The antibody Fv in this series covers a patch of strands and loops on a bacterial ester cyclase, where exposed hydrophobic side chains lie among charged ones. All structures here are predicted, and every binding outcome is computed from their interfaces rather than measured.

Target sequence: MMSSSRNAEIVRDYHERVWVLDDLTAIDEHWSPSASVAVTGFDSSTLDAIRADAERYRGAFIDVDAQILDIIAEGDKVALHWRTSGRHVGPYGSVGATGRVITMEGMDIFRLADGLIVDCQSLWDGLSVYEQLGVLQYPE

Starting Fv: VH: QVQLQQWGAGLLKPSETLSLTCAVYGGSIDDNRWSWIRQPPGKGLEWIGEILQGGITIYNPSLKSRVTMSVDTSKNQFSLKVSSVTAADTAVYFCARAKGSMFAMDVWGKGTTVTVSS VL: QSVLTQPPSASGTPGQRVSISCSGSSSNGKIVFVWWYQQLPGTAPKLLIFNKNNWPSGVPDRFSGSKSGTSASLAISGLRSEDEADYYCAAVFSGSPDTVFGTGTKVTVL

Here is the predicted structure of the unmutated complex.
Amino acid sequence: MMSSSRNAEIVRDYHERVWVLDDLTAIDEHWSPSASVAVTGFDSSTLDAIRADAERYRGAFIDVDAQILDIIAEGDKVALHWRTSGRHVGPYGSVGATGRVITMEGMDIFRLADGLIVDCQSLWDGLSVYEQLGVLQYPE
Amino acid sequence: QVQLQQWGAGLLKPSETLSLTCAVYGGSIDDNRWSWIRQPPGKGLEWIGEILQGGITIYNPSLKSRVTMSVDTSKNQFSLKVSSVTAADTAVYFCARAKGSMFAMDVWGKGTTVTVSS
Amino acid sequence: QSVLTQPPSASGTPGQRVSISCSGSSSNGKIVFVWWYQQLPGTAPKLLIFNKNNWPSGVPDRFSGSKSGTSASLAISGLRSEDEADYYCAAVFSGSPDTVFGTGTKVTVL
């Protein structure tokens, strides 16, 4: 009960500091050094990969509006429903700056032990991002 | 805190190049984004373009072929050029500071009236 | 290309609530950011309200804004004579680099 509420506050603080306040020291503060991450489309598994991803996102997008839509904690897990908008001004994978504003939405499931994040699974709509960037053509 | 002072030639002949300058006081040009907007007499506002951090420029597609915007960091100024003007370019031209996407154009210059003779 | 349509005029008596629509089309995509500008005669526009979900504006609380999909709205409650002005929405649509101004609405206080 108290640990679930504490876990939700840890994840909220992590998300706000990294994505709203641009404070990457929150990664080292909240993540276990041996934490693993599974992100749709990536084989990342280390804190260095988490930091590089955050830095790559900030290099690609400005005007970032990062919102928590919902946060739910149960046992040692926290589910976070998020929405982030930004203007594309730097490389995003092989896609050079387009100047376009995009919105992405996703969910993360964090697992915590002893007040540290030890695991995260992240799922988000990557096709919608590439469609909004104008580099993906769907059959109608 | 940030204030904008703008100037430029107010009377042009067709085919000339419109050139306007906006000086920034009370802030660094590198810390913000800068926009130009125009308003033809008795008509609405039209966005011309924006200079983002890092010098990336975004122009209104209908004007893109004729518009150039630039920054002079040493003078803390930014500028607008519109080539091949016609009577349709007659308007009041405003420079503006954009502070993040949530505050769009929160500081505006007083405007410069530009008339293109027929 | 992208157009944000506003009614050309709106009117009310002092104390009434006036709403101004700002309508895009489905071909524009969804509005990501929206702002409202007030322009008194002979002056530069003044930022009146911004996407209220993210930042406070410092504008009197009788002004409020909303957005939904391709459209946005400004409401003025407790209308006062000093609110007589032109009002413009401005927006950025998902997947677009451009800022688009609305067509403008003249508010008259009767």

Antibody residues are marked HC (heavy chain) or LC (light chain) and numbered sequentially along each chain; unmarked residues belong to the target. At the start, LC Val32, LC Phe33 and LC Val92 gather around Val101, while LC Gly95 and LC Ser96 pair with its backbone. HC Arg33 forms a salt bridge with Asp63.

## Design 1: CDR-H2

With HC I56L and HC I58L, predicted binding is greatly improved. HC Leu56 rests on Val89 as the isoleucine did, HC Leu58 only grazes Gly99 where its predecessor packed, and HC Leu52 loosens from Arg87. These contacts do not explain the gain, and neither swap can be credited alone. Both carry forward in the best design so far.

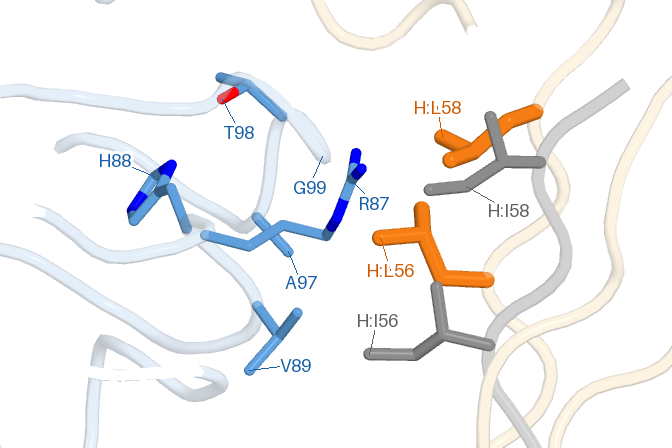
HC I56L and HC I58L near Arg87, Val89 and Gly99, with old side chains gray, new ones orange and target residues blue. Throughout, dashed lines are the polar contacts of just the one model drawn; the description keeps to bonds found in a majority of the models.

## Design 2: CDR-L3

LC S96L is predicted to impair binding. The backbone hydrogen bond with Val101 survives, but LC Phe33 shifts from Val101 to Asp65, and HC Leu58 replaces LC Pro97 against Gly99. The larger side chain may disturb the packing nearby, and the swap is dropped.

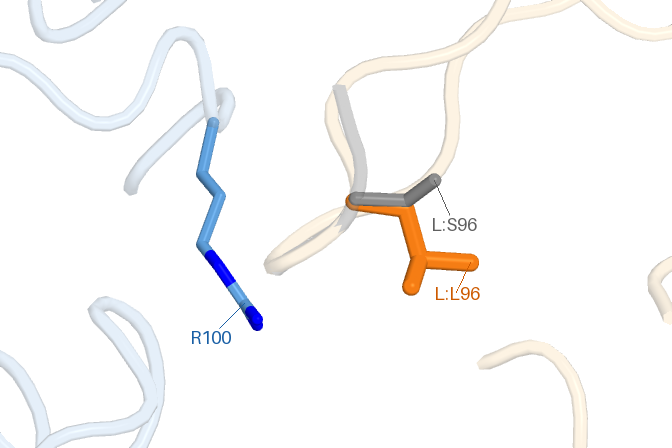
LC S96L beside Arg100.

## Design 3: CDR-L1 and CDR-L3

Combining LC F33L with LC V92E sharply reduces predicted binding. Both original residues lean on Val101, and the variant has no reliable bound position. A charge beside that hydrophobic side chain could be costly, as could losing the aromatic ring. Neither swap is kept.

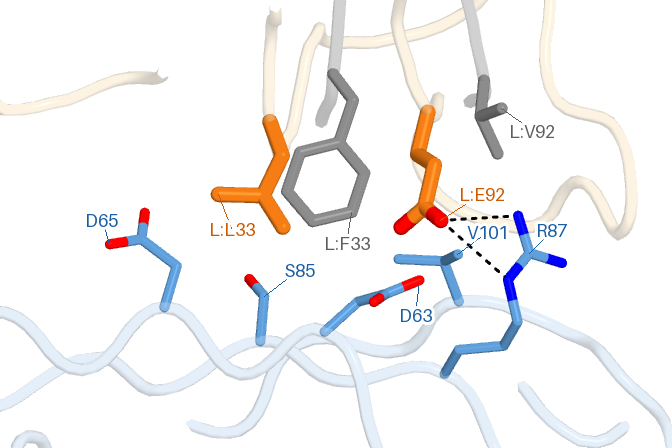
LC F33L and LC V92E with Asp65, Ser85 and Val101.

## Design 4: CDR-L2 and CDR-L3

LC N51P and LC P97L leave predicted binding essentially unchanged. LC position 51 makes no consistent contact either way. LC Leu97 keeps the backbone hydrogen bond to Arg87 but loses proline's packing against Gly99 and Arg100. New contacts from HC Leu58 and HC Phe103 to Arg87 may compensate. Design 1 remains the best design so far.

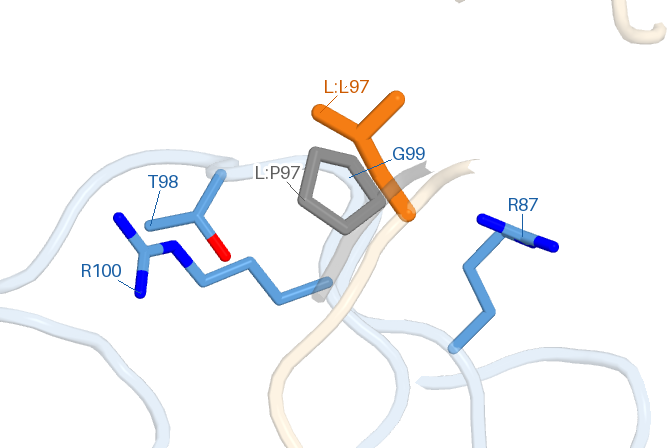
LC P97L near Arg87, Gly99 and Arg100.

## Design 5: CDR-L3

LC F93W is predicted to be harmless, though it brings no gain and is not retained. Either ring only brushes Val101, which probably explains why extra bulk is tolerated. Next door, LC Ser94 adds a hydrogen bond to Thr103.

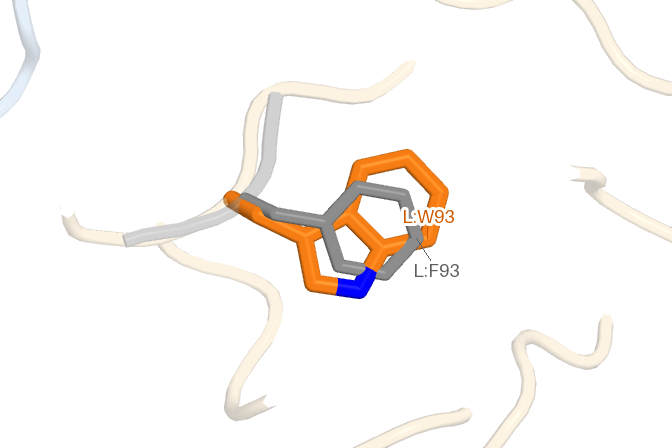
LC F93W, with no target residue close enough to draw.

## Design 6: CDR-H1 and CDR-H2

After HC R33K and HC L52I, predicted binding is about the same. Lysine preserves the salt bridge with Asp63 without arginine's close approach to the positively charged Arg87, and HC Ile52 settles against Val89, which leucine only skimmed. Despite the tidier contacts, the pair is set aside.

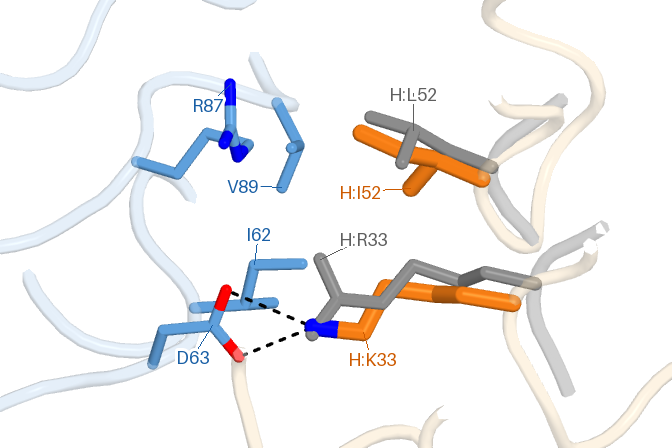
HC R33K and HC L52I with Asp63, Arg87 and Val89.

## Design 7: CDR-H1 and CDR-L2

HC R33Y with LC W55R is predicted to be harmless. Tyrosine trades the Asp63 salt bridge for packing against Ile62, while LC position 55 stays clear of the target. HC Ser101 takes over from HC Phe103 at Asp63, and HC Gln53 reaches Val89. The salt bridge thus seems replaceable when other contacts form. Neither swap carries forward.

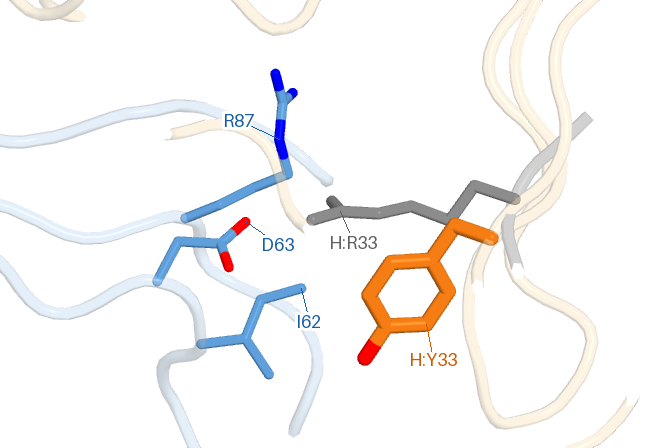
HC R33Y beside Ile62, Asp63 and Arg87.

## Design 8: CDR-L3

LC V92D and LC G95I are predicted to be very harmful and are discarded. The original valine touches Val101, and the glycine makes backbone hydrogen bonds with Arg100 and Val101; the variant cannot be placed with confidence. Aspartate may resist burial, and branched isoleucine may crowd the closely fitting backbone.

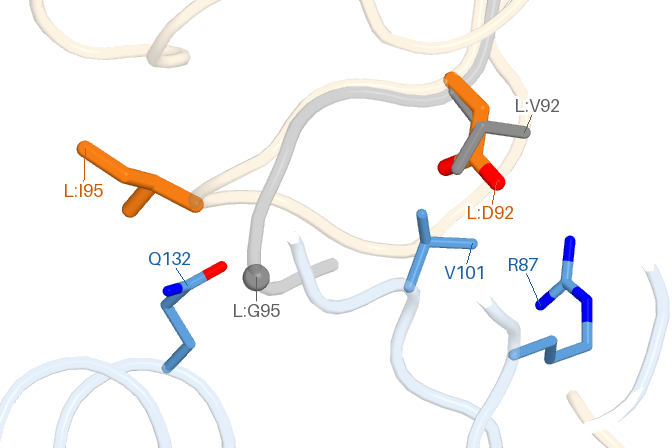
LC V92D and LC G95I laid onto the earlier design's pose, near Arg87, Val101 and Gln132.

## Design 9: CDR-L1 and CDR-L3

With LC V32L and LC G95E, predicted binding is greatly reduced. Both original residues engage Val101, and no dependable complex emerges without them. Leucine may be too long, or the loop may need glycine's small size and flexibility. Both swaps are dropped.

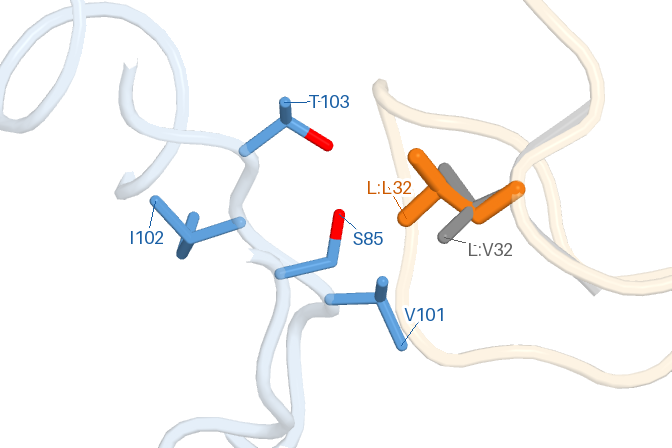
LC V32L laid onto the earlier design's pose, near Ser85, Val101 and Thr103.

## Design 10: CDR-H1 and CDR-L3

Together, HC R33L and LC S94T are predicted to impair binding. Threonine keeps serine's hydrogen bond to Gln132, but Asp63 loses both its salt bridge and its contact with HC Phe103. Unlike lysine or tyrosine, HC Leu33 finds no steady partner, which may outweigh new CDR-H2 packing at Ala97 and Gly99. The threonine could also contribute, and neither swap stays.

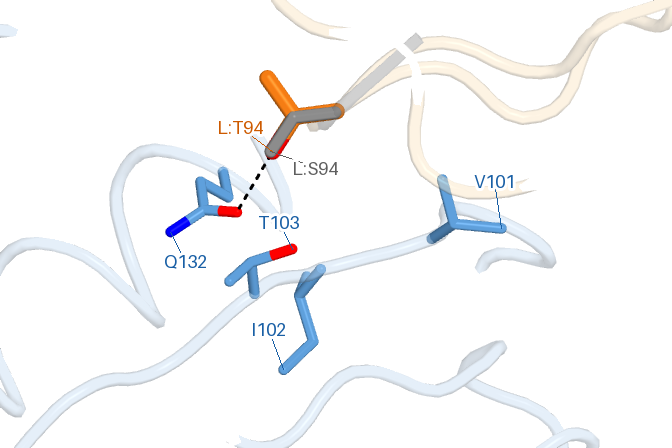
LC S94T with Val101, Thr103 and Gln132.

## Design 11: CDR-L1 and CDR-L3

Pairing LC F33N with LC S94T strongly reduces predicted binding. The original residues contact Val101 and Gln132, respectively, but the variant's placement is too uncertain to read. Replacing a hydrophobic ring with a small polar amide is a plausible cause, though not an isolated one. The pair is rejected.

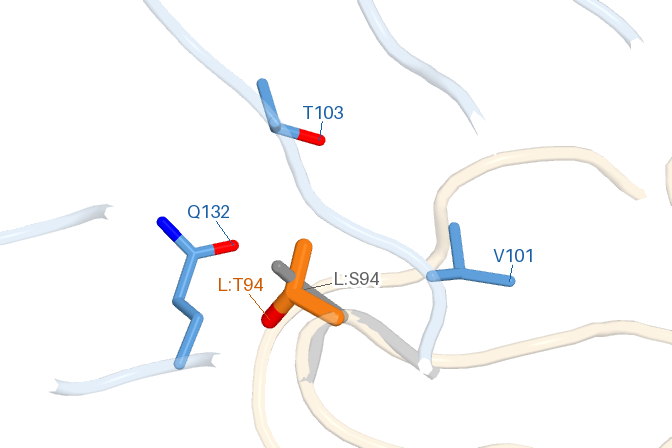
LC S94T near Val101, Thr103 and Gln132.

## Design 12: CDR-H2 and CDR-L3

HC L58Y plus LC G95L is predicted to impair binding severely. The original leucine sits lightly near Gly99 and the glycine bonds to Val101, whereas the variant has no trustworthy pose. Every replacement of LC Gly95 has accompanied a large loss, which casts suspicion on it, although each came with another swap. Design 1 is still the best design so far.

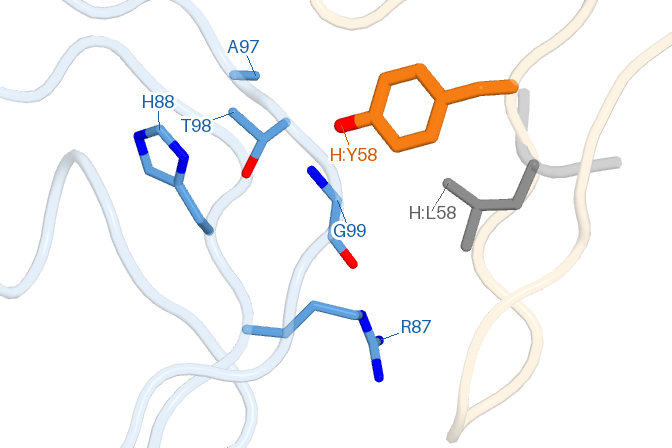
HC L58Y near Arg87, Thr98 and Gly99.

## Design 13: CDR-L3

LC S94I is predicted to be helpful. Serine's hydrogen bond to Gln132 gives way to packing against the same residue. An exposed hydrogen bond competes with water, so covering the glutamine's methylene groups may be worth more. This becomes the best design so far.

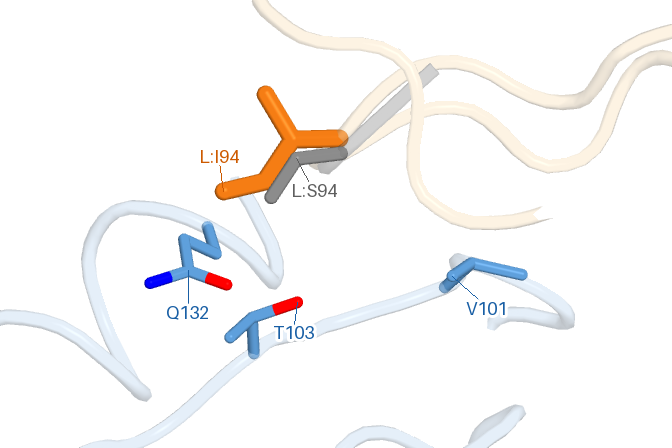
LC S94I beside Val101, Thr103 and Gln132.

## Design 14: CDR-L3

LC I94T reduces predicted binding. The hydrogen bond to Gln132 returns in place of packing, and HC Leu56 gains contact with Val89. Threonine is branched like isoleucine but smaller and polar, which suggests that nonpolar bulk matters here. LC Ile94 stays.

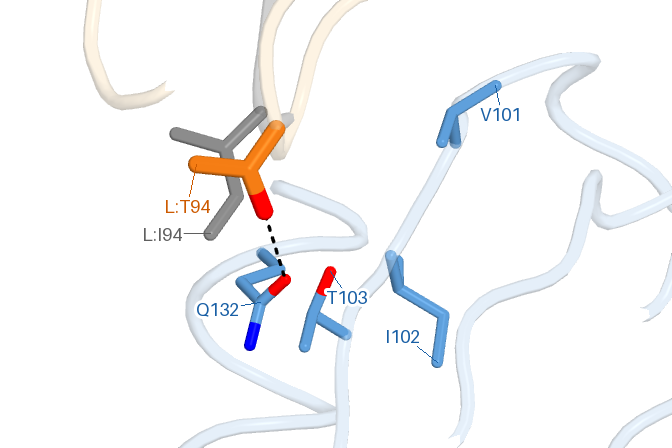
LC I94T with Val101, Thr103 and Gln132.

## Design 15: CDR-H3 and CDR-L3

HC F103N and LC P97D leave predicted binding roughly unchanged. Asparagine only grazes Asp63 and Arg87, where phenylalanine lay against Asp63 and Val64. LC Asp97 loses the Arg100 contact but still touches Gly99 and keeps the backbone bond to Arg87. New contacts, HC Leu58 with Arg87 and LC Asn51 with Asp65, may offset the losses. Neither swap is adopted.

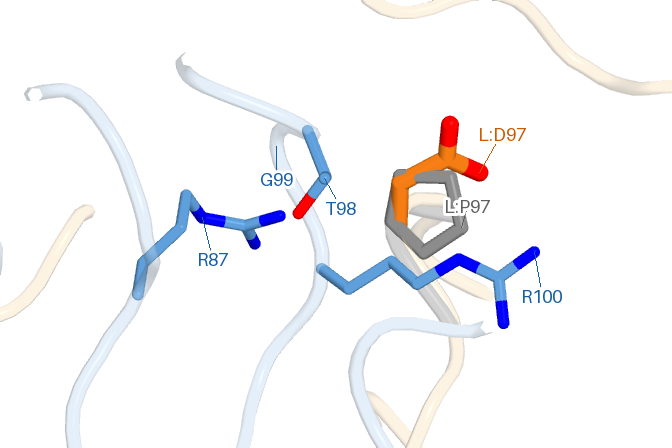
LC P97D near Arg87, Gly99 and Arg100.

## Design 16: CDR-H3

With HC G100R and HC F103I, predicted binding is improved. HC Ile103 gives up Val64 but keeps packing against Asp63 and adds a backbone hydrogen bond to it, while HC Leu56 gains contact with Val89. HC Arg100, like the glycine before it, hardly reaches the target, although its charge may suit nearby Asp63. The two contributions cannot be separated, and both swaps are kept.

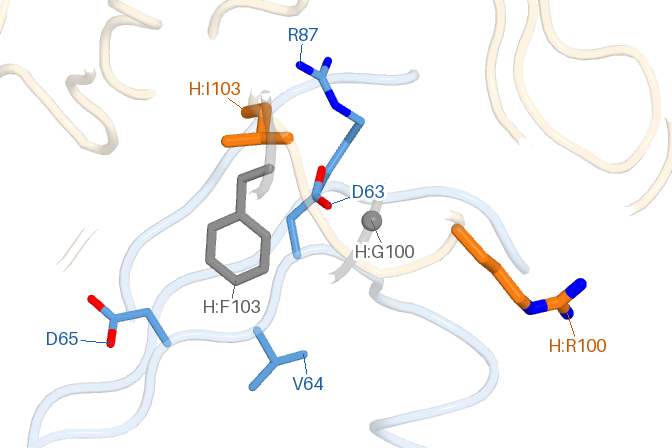
HC G100R and HC F103I with Asp63, Val64, Asp65 and Arg87.

## What the target wants

Design 16 is the best overall. It carries HC I56L, HC I58L, HC G100R, HC F103I and LC S94I, and its predicted binding is greatly improved over the start, with a confidently modelled interface.

Final Fv: VH: QVQLQQWGAGLLKPSETLSLTCAVYGGSIDDNRWSWIRQPPGKGLEWIGEILQGGLTLYNPSLKSRVTMSVDTSKNQFSLKVSSVTAADTAVYFCARAKRSMIAMDVWGKGTTVTVSS VL: QSVLTQPPSASGTPGQRVSISCSGSSSNGKIVFVWWYQQLPGTAPKLLIFNKNNWPSGVPDRFSGSKSGTSASLAISGLRSEDEADYYCAAVFIGSPDTVFGTGTKVTVL

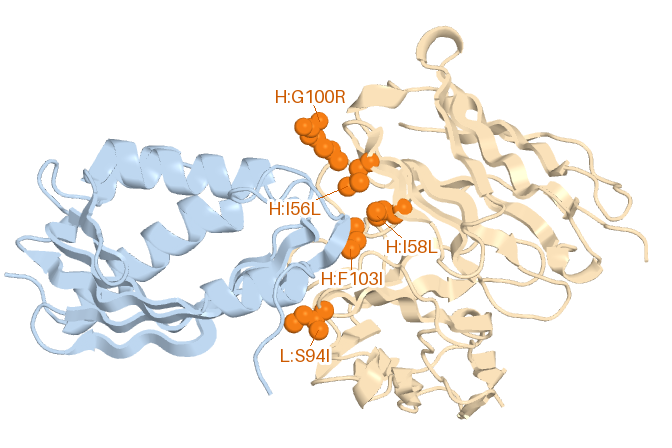
The final complex, with the target pale blue, the binder pale orange and side chains that differ from the start as orange spheres.

The predictions favor a hydrophobic cluster around Val101, made of LC Val32, aromatic LC Phe33 and LC Val92, with small LC Gly95 and LC Ser96 pairing with the target backbone. Against Gln132, they prefer isoleucine at LC position 94 to serine or threonine. On the heavy chain, they favor leucines at positions 56 and 58 together, and HC Arg100 with HC Ile103 near Asp63. HC position 33 appears to need a partner, through either a positive charge for Asp63 or a ring for Ile62. LC positions 51, 55, 93 and 97 tolerate the swaps tried.

The changes to avoid are polar or charged residues in the Val101 cluster and added bulk at LC positions 95 and 96. Every large predicted loss involves residues that grip Val101, although each comes from a pair of swaps, so the warning is firmer for the region than for any one position.